# Reading a minibinder interface on a TNase-like protein

The starting design is a 91-residue minibinder that lays one of its strands alongside an extended segment of its target, a TNase-like domain-containing protein from Hyphomicrobiales.

Target: MMLAAGMLLVAATTLASDPPFRASPTQRPLPASYPDSLAATFSICGEARRATCVVDGDTFWHLRVKIRIADIDAPELSPPHCETERMKGEAAKRRLLDLLNAGPFSLVAADRDEDRLGCKLRVVRRAGHSLGAPLIAEGLARPWGGPRRNWCD

Starting design: MKKLEKRAKKIEKDLTPEERKEFEEYLESARIVKRELERLKADEIIIIIKYDKNGKPYKALIYLVKGNTIVFEAEQKVKPEFALMFQLLLQ

Predicted starting complex, target first:
């Protein structure tokens, strides 16, 4: 009797205090796709809090976490090696800002969790496509792990 | 499991004592998910952050996947400042 009432209370009625964590086994088909769920209005770092801002063309802060985009390499700004690298690095930073602000995105794990500097390594995707791809296509970043040329030719 | 604890320690370095106490609840939830992932031999974790009307994260949905089947599901209430930290513990 009391066990049945207790089960009905847990299963059928949520009282004034919901538990912060709930979990259950299940057996359901995986949907064909899941929506991109992360969204925010990003700024350029330096004048905003370190909560949600773009550092450069491959590095940004979101919700107090520093993320390095794992599949690209953007021009260096700290310091740049030449004026061409500076100009492309500034353009890459603004382009990443615009890409992140254009809509929801997802973070996908990379081979490693963090780089040597403690940044979280993640690929940023929207609708199944890397947001690094436009940066590469526009000449503002290069694929990670590919042939390296400096930006100063 | 050791990867989870290493990740948690790195996150905790940047938290105040009050935040660390609150973060422990998220860490315990993550431990439950990781134990189920190992027990069920799941291939993948899917995490979906839900946002309220004001654009603030309020809940994480967690699915453990084996093949083409969801074999475990969970919900975690999140505050905005912990939502991504919780996701990254699990990824």
């Amino acid at each position: 009797m009391m066990l049945a009432a207790g089960m009905l209370l847990v299963a059928a009625t949520t009282l004034a205090s919901d538990p912060p964590f709930r979990a259950s086994p299940t057996q359901r088909p995986l949907p064909a796709s899941y929506p991109d769920s992360l969204a925010a209005t990003f700024s350029i770092c330096g004048e905003a809090r370190r909560a949600t801002c773009v550092v450069d063309g491959d590095t940004f802060w979101h919700l107090r976490v520093k993320i390095r985009i794992a599949d690209i390499d953007a021009p260096e700004l700290s310091p740049p090696h030449c004026e061409t690298e500076r100009m492309k690095g500034e353009a890459a930073k603004r382009r990443l800002l615009d890409l992140l602000n254009a809509g929801p995105f997802s973070l996908v794990a990379a081979d490693r969790d963090e780089d040597r500097l403690g940044c979280k390594l993640r690929v940023v995707r929207r609708a199944g496509h890397s947001l690094g791809a436009p940066l590469i296509a526009e000449g503002l970043a290069r694929p990670w792990g590919g042939p390296r040329r400096n930006w100063c030719d | 499991m050791k990867k989870l604890e290493k990740r948690a320690k790195k996150i905790e370095k940047d938290l105040t004592p009050e935040e660390r106490k609150e973060f422990e609840e998220y860490l315990e939830s993550a431990r439950i998910v990781k134990r189920e992932l190992e027990r069920l031999k799941a291939d993948e974790i899917i995490i979906i952050i839900k946002y309220d009307k004001n654009g603030k994260p309020y809940k994480a949905l967690i699915y453990l996947v084996k093949g083409n089947t969801i074999v475990f599901e969970a919900e975690q209430k999140v505050k905005p400042e912990f939502a991504l930290m919780f996701q990254l513990l699990l990824q």

Binder strand 3 makes backbone hydrogen bonds along target Pro20 to Arg28. Helix 2 rests on target Phe21, strand 1 meets Tyr34 to Ala39, helix 3 covers His62 to Val65, and helix 1 reaches Asp113 and Glu114. All structures and binding effects here come from computation, not measurement.

## Loops, helices and the paired strand

The first candidate, Lys53Glu, is predicted to improve binding and becomes the current lead. Neither side chain at this binder loop position holds a steady contact with the target, so the contacts do not explain the gain.

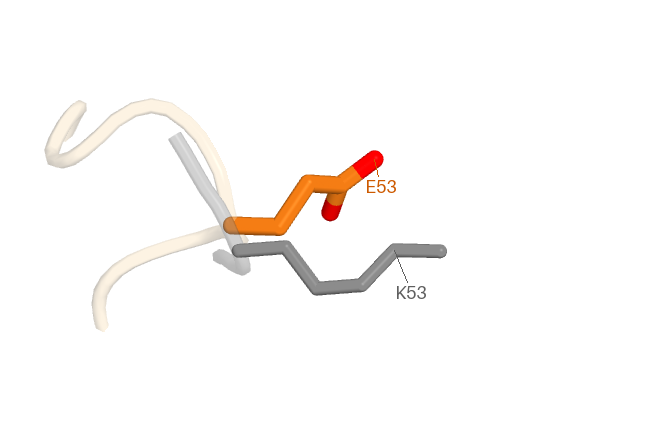
Lys53Glu, with no target residue near enough to draw; close-ups show old side chains in gray, new ones in orange and target residues in blue. Each close-up shows one of several predicted models, with close polar atoms joined by dashes; the text goes by what most predictions agree on, which may be fewer bonds.

Lys10Ile is predicted to impair binding severely and is dropped. In helix 1, the lysine lies against target Glu114 and forms a salt bridge that isoleucine cannot make. That loss may matter, though the candidate has no reliable pose to examine.

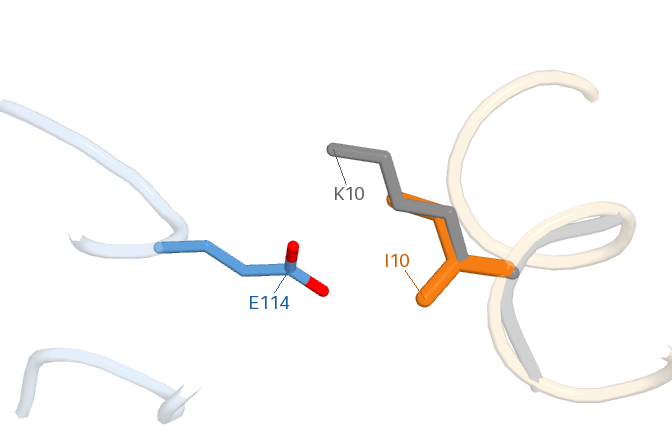
Lys10Ile overlaid on the earlier pose, beside target Glu114.

With Thr69Val, predicted binding falls sharply, so threonine stays. It sits in strand 3 against target Gln27. Valine has nearly the same shape but no hydroxyl, hinting that polarity is useful here, although the new complex is too uncertain to show why.

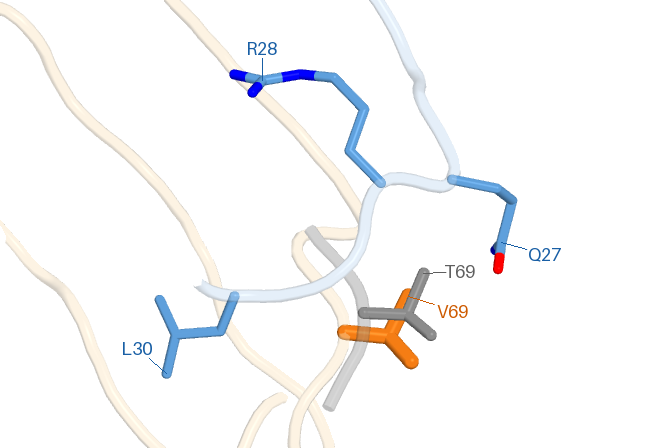
Thr69Val near target Gln27, Arg28 and Leu30.

Combining Arg7Lys, Ile32Lys, Tyr51Ile and Met85Phe is predicted to impair binding greatly, and none is kept. In the current lead, Arg7 pairs with target Asp113, Ile32 touches Phe21, Tyr51 meets Leu38 and the Ala39 backbone, and Met85 lies on Arg64. No dependable pose emerges, and no single substitution can be blamed.

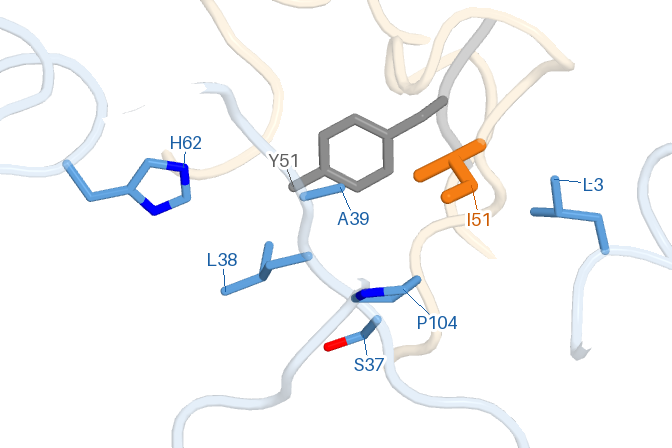
Tyr51Ile with target Ser37, Leu38, Ala39 and His62.

Glu81Gln brings a large predicted loss of binding and is set aside. This helix 3 glutamate only grazes target Leu63 and Arg64. Its charge might help near the arginine, but such faint contact explains little, and the candidate's placement is uncertain.

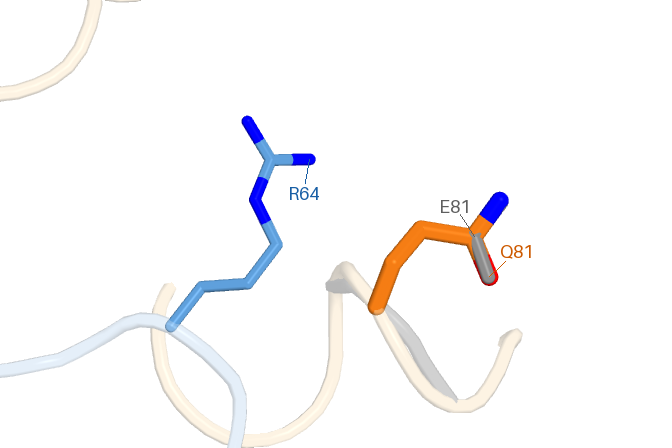
Glu81Gln overlaid on the earlier pose, near target Arg64.

## Strand 1 and the target loop around Ser37

Ile49Trp is predicted to improve binding, giving a new current lead. The binder residue keeps its hydrogen bond from the backbone to target Ser37 and its contact with Leu38, and now also presses against Ser37. Binder Tyr51 trades its Leu38 contact for a hydrogen bond to the Ser37 backbone, while Ile70 and Lys77 give up contacts with target Arg28 and Asp18. The broad indole ring plausibly covers this loop better.

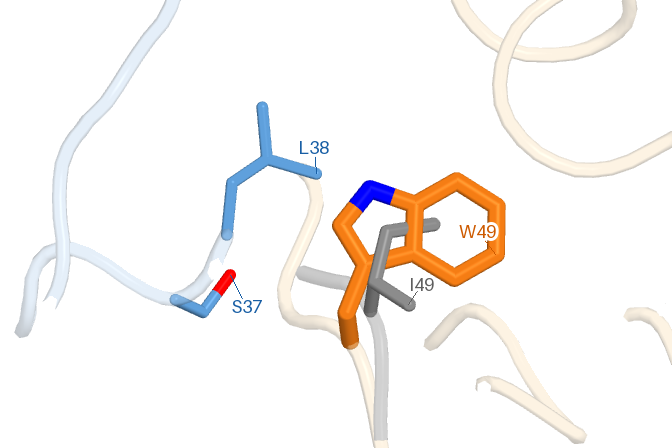
Ile49Trp beside target Ser37 and Leu38.

Next door, Ile48Tyr is predicted to impair binding strongly and is not adopted. Isoleucine contacts target Tyr34 and Pro35. Tyrosine keeps both and adds Ser37, and the Arg28 and Asp18 contacts return. The contacts do not account for this result: touching more of the target need not mean a better fit.

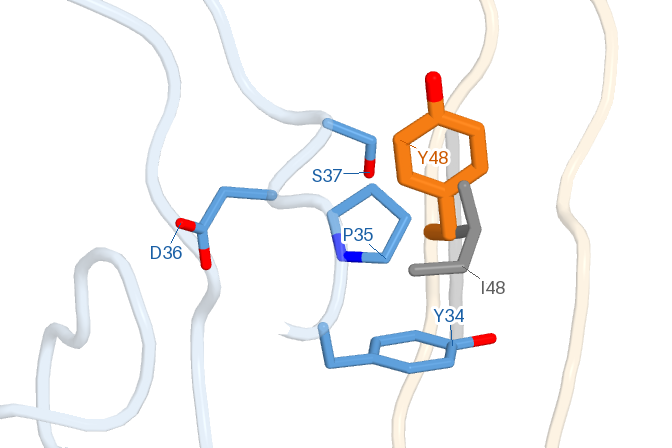
Ile48Tyr with target Tyr34, Pro35, Asp36 and Ser37.

## Charged patches around Arg64 and Asp113

Predicted binding drops steeply with Glu19His, which is discarded. The helix 2 glutamate forms a salt bridge with target Arg64, and a mostly neutral histidine would be a poor replacement. This is an inference, since the candidate cannot be placed with confidence.

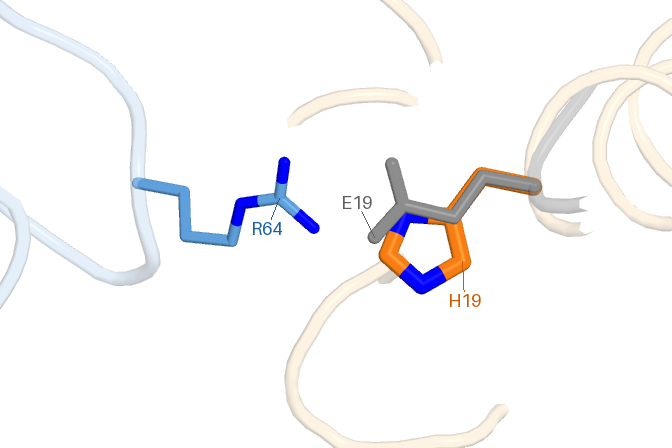
Glu19His overlaid on the earlier pose, near target Arg64.

Together, Glu28Lys, Glu44Arg, Asn68Lys and Leu84Glu are predicted to improve binding, and all enter the current lead. The binder shifts on the target. In strand 1, where Glu44 had no steady partner, Arg44 forms a salt bridge with target Asp113 and a hydrogen bond to the Ala110 backbone, despite lying near the positive Arg122. In helix 3, Leu84 sat among target Leu38, His62, Leu63, Val65 and Leu107; Glu84 instead pairs with Arg49 and lies against Leu63 and Arg64.

Binder position 28 still has no steady contact, and position 68 keeps its backbone bond to target Leu30. Trp49 now reaches target His62 and Leu63, while Arg7 and Lys10 release Asp113 and Glu114. The new charge pairs may drive the gain, but the substitutions act as a set.

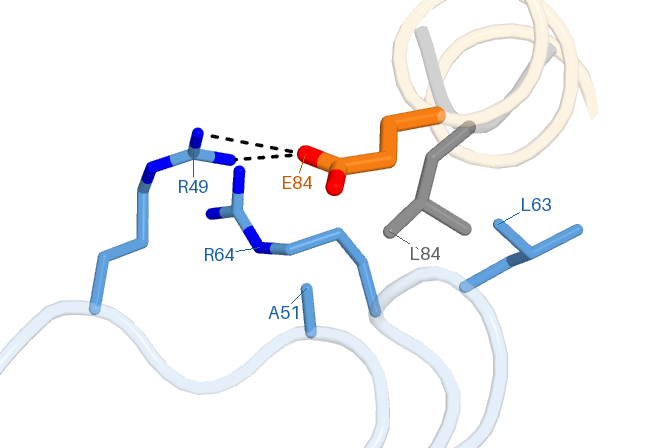
Leu84Glu, with the old binder overlaid on the new pose, near target Arg49, Ala51, Leu63 and Arg64.

The reversal Arg44Glu is predicted to impair binding heavily, so arginine remains. Glutamate loses the links to target Asp113 and Ala110 and merely brushes Ala109. Binder Ile46 also leaves target Leu30, and Tyr51 loses its backbone bond to Ser37. This isolates position 44: in the shifted pose, a positive charge facing Asp113 appears important.

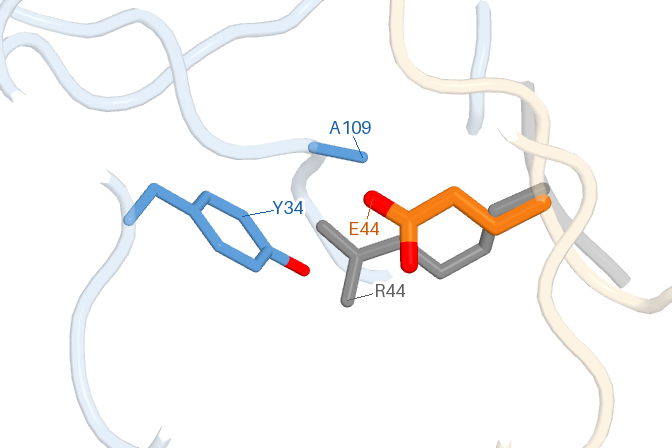
Arg44Glu, with the old binder overlaid on the new pose, near target Tyr34 and Ala109.

A candidate carrying Val33Ile, Arg44Tyr, Tyr63Met and Leu88Trp is also predicted to bind much worse and goes no further. Ile33 and Met63 preserve the contacts with target Phe21 and Tyr34. Tyr44 gives up Asp113 and Ala110 and only skims Leu30, while Trp88 loses leucine's contact with Arg64. Removing the arginine is a likely contributor, though the others may add to the loss.

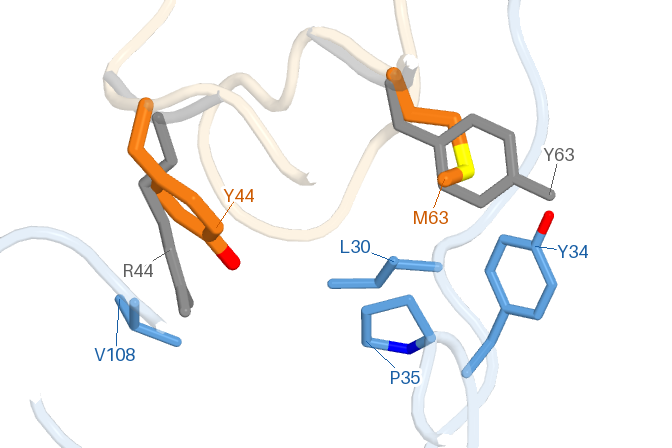
Arg44Tyr and Tyr63Met, with the old binder overlaid on the new pose, near target Leu30, Tyr34, Pro35 and Val108.

## Strand 3 and helix 3

Gly55Ala, Tyr63Lys, Ala74Gly and Glu75Gln jointly cause a major decline in predicted binding, leaving the current lead unchanged. Position 55 loses a faint loop contact with target Ala39. Lys63 abandons Tyr34 and brings positive charge near Arg28. Gly74 lacks alanine's packing against Phe21 and Ala23, and Gln75 keeps its backbone bond to Arg22 but not the salt bridge. Binder Arg44 also disengages, so several causes are possible.

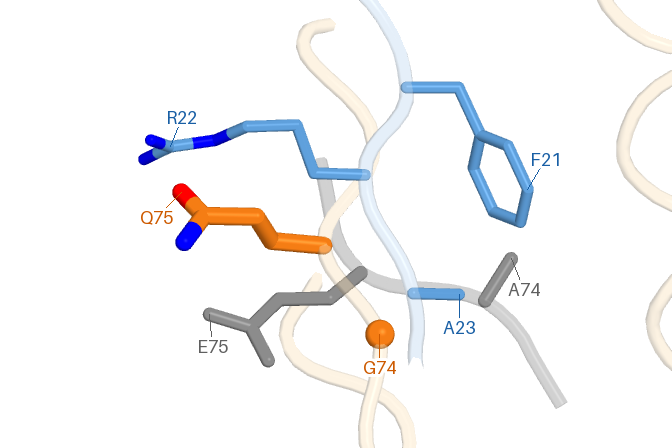
Glu75Gln and Ala74Gly along target Phe21, Arg22 and Ala23.

The set Ile70Phe, Ala74Gln, Gln76Ile and Gln87Ser is predicted to impair binding badly and is rejected. In the current lead, Ile70 fits against target Thr26, Arg28 and Leu30, and Ala74 against Phe21 and Ala23. Gln76 hydrogen-bonds to the Pro20 backbone, and Gln87 touches Leu63 and Val65. Crowding along the paired strand is conceivable, but there is no trustworthy pose to confirm it.

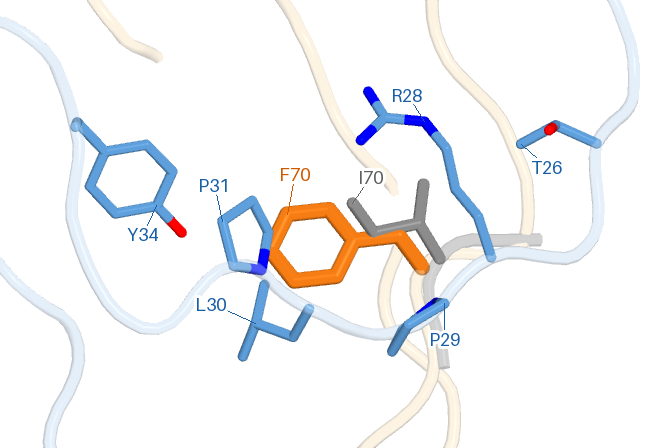
Ile70Phe overlaid on the earlier pose, near target Thr26, Arg28, Leu30 and Tyr34.

Ala83Val is predicted to impair binding substantially, and alanine is retained. Both residues touch target Leu63, and binder Pro57 now joins them. Yet Arg44 loses its salt bridge to target Asp113, and Tyr51 its backbone bond to Ser37. The branched side chain in helix 3 may nudge the binder enough to disturb distant contacts.

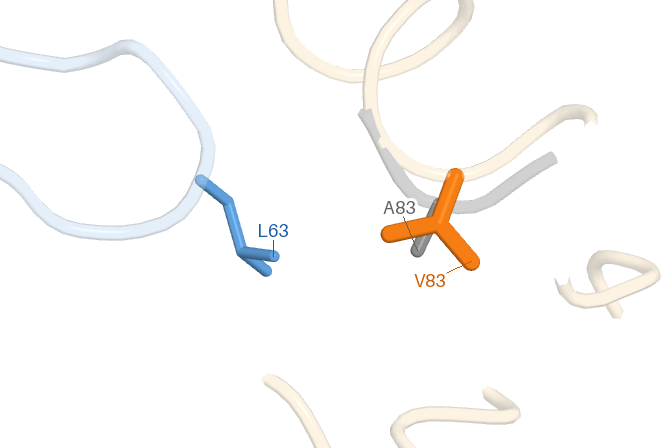
Ala83Val against target Leu63.

With Asp43Lys, Glu75Thr, Glu84Ile and Gln87Leu, predicted binding is far weaker, and the set is not carried forward. Position 43 has no steady contact either way. Thr75 keeps only its backbone bond to target Arg22. Ile84 and Leu87 lose the helix 3 contacts with target Arg49 and Leu63 to Val65, the pose moves, and binder Arg44 leaves Asp113. Lost charge pairing could contribute, but the effects cannot be separated.

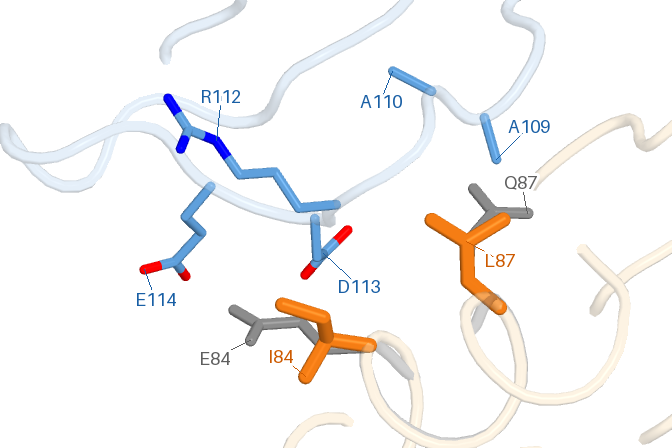
Glu84Ile and Gln87Leu, with the old binder overlaid on the new pose, near target Ala110, Arg112, Asp113 and Glu114.

## The whole interface

The best design carries Glu28Lys, Glu44Arg, Ile49Trp, Lys53Glu, Asn68Lys and Leu84Glu. It is predicted to bind far better than the start, with a confidently modelled interface.

Final design: MKKLEKRAKKIEKDLTPEERKEFEEYLKSARIVKRELERLKADRIIIIWKYDENGKPYKALIYLVKGKTIVFEAEQKVKPEFAEMFQLLLQ

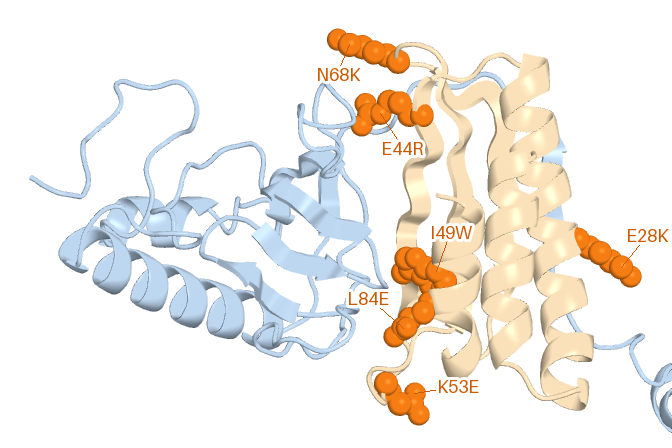
The final complex, with the target in pale blue, the binder in pale orange and side chains that differ from the start as orange spheres.

The predictions favor a binder strand paired along target Pro20 to Arg28, with threonine at binder position 69. The favored design also holds Ile70 and Ala74 on this strand, sets Glu73 and Glu75 against target Arg28 and Arg22, and covers Phe21 with Ile32 and Val33, though none of these is tested alone.

On strand 1, the predictions prefer isoleucine at 48 against target Tyr34, a large aromatic at 49 by Ser37, and arginine at 44 facing Asp113. On helix 3, they prefer a small residue at 83 against target Leu63 and, less certainly, glutamate at 84 facing Arg49.

They disfavor extra bulk at binder positions 48 and 83 and the loss of Arg44. Removing the charge of Lys10, Glu19 or Glu81 is also costly in the earlier pose, though these substitutions are untested in the final one.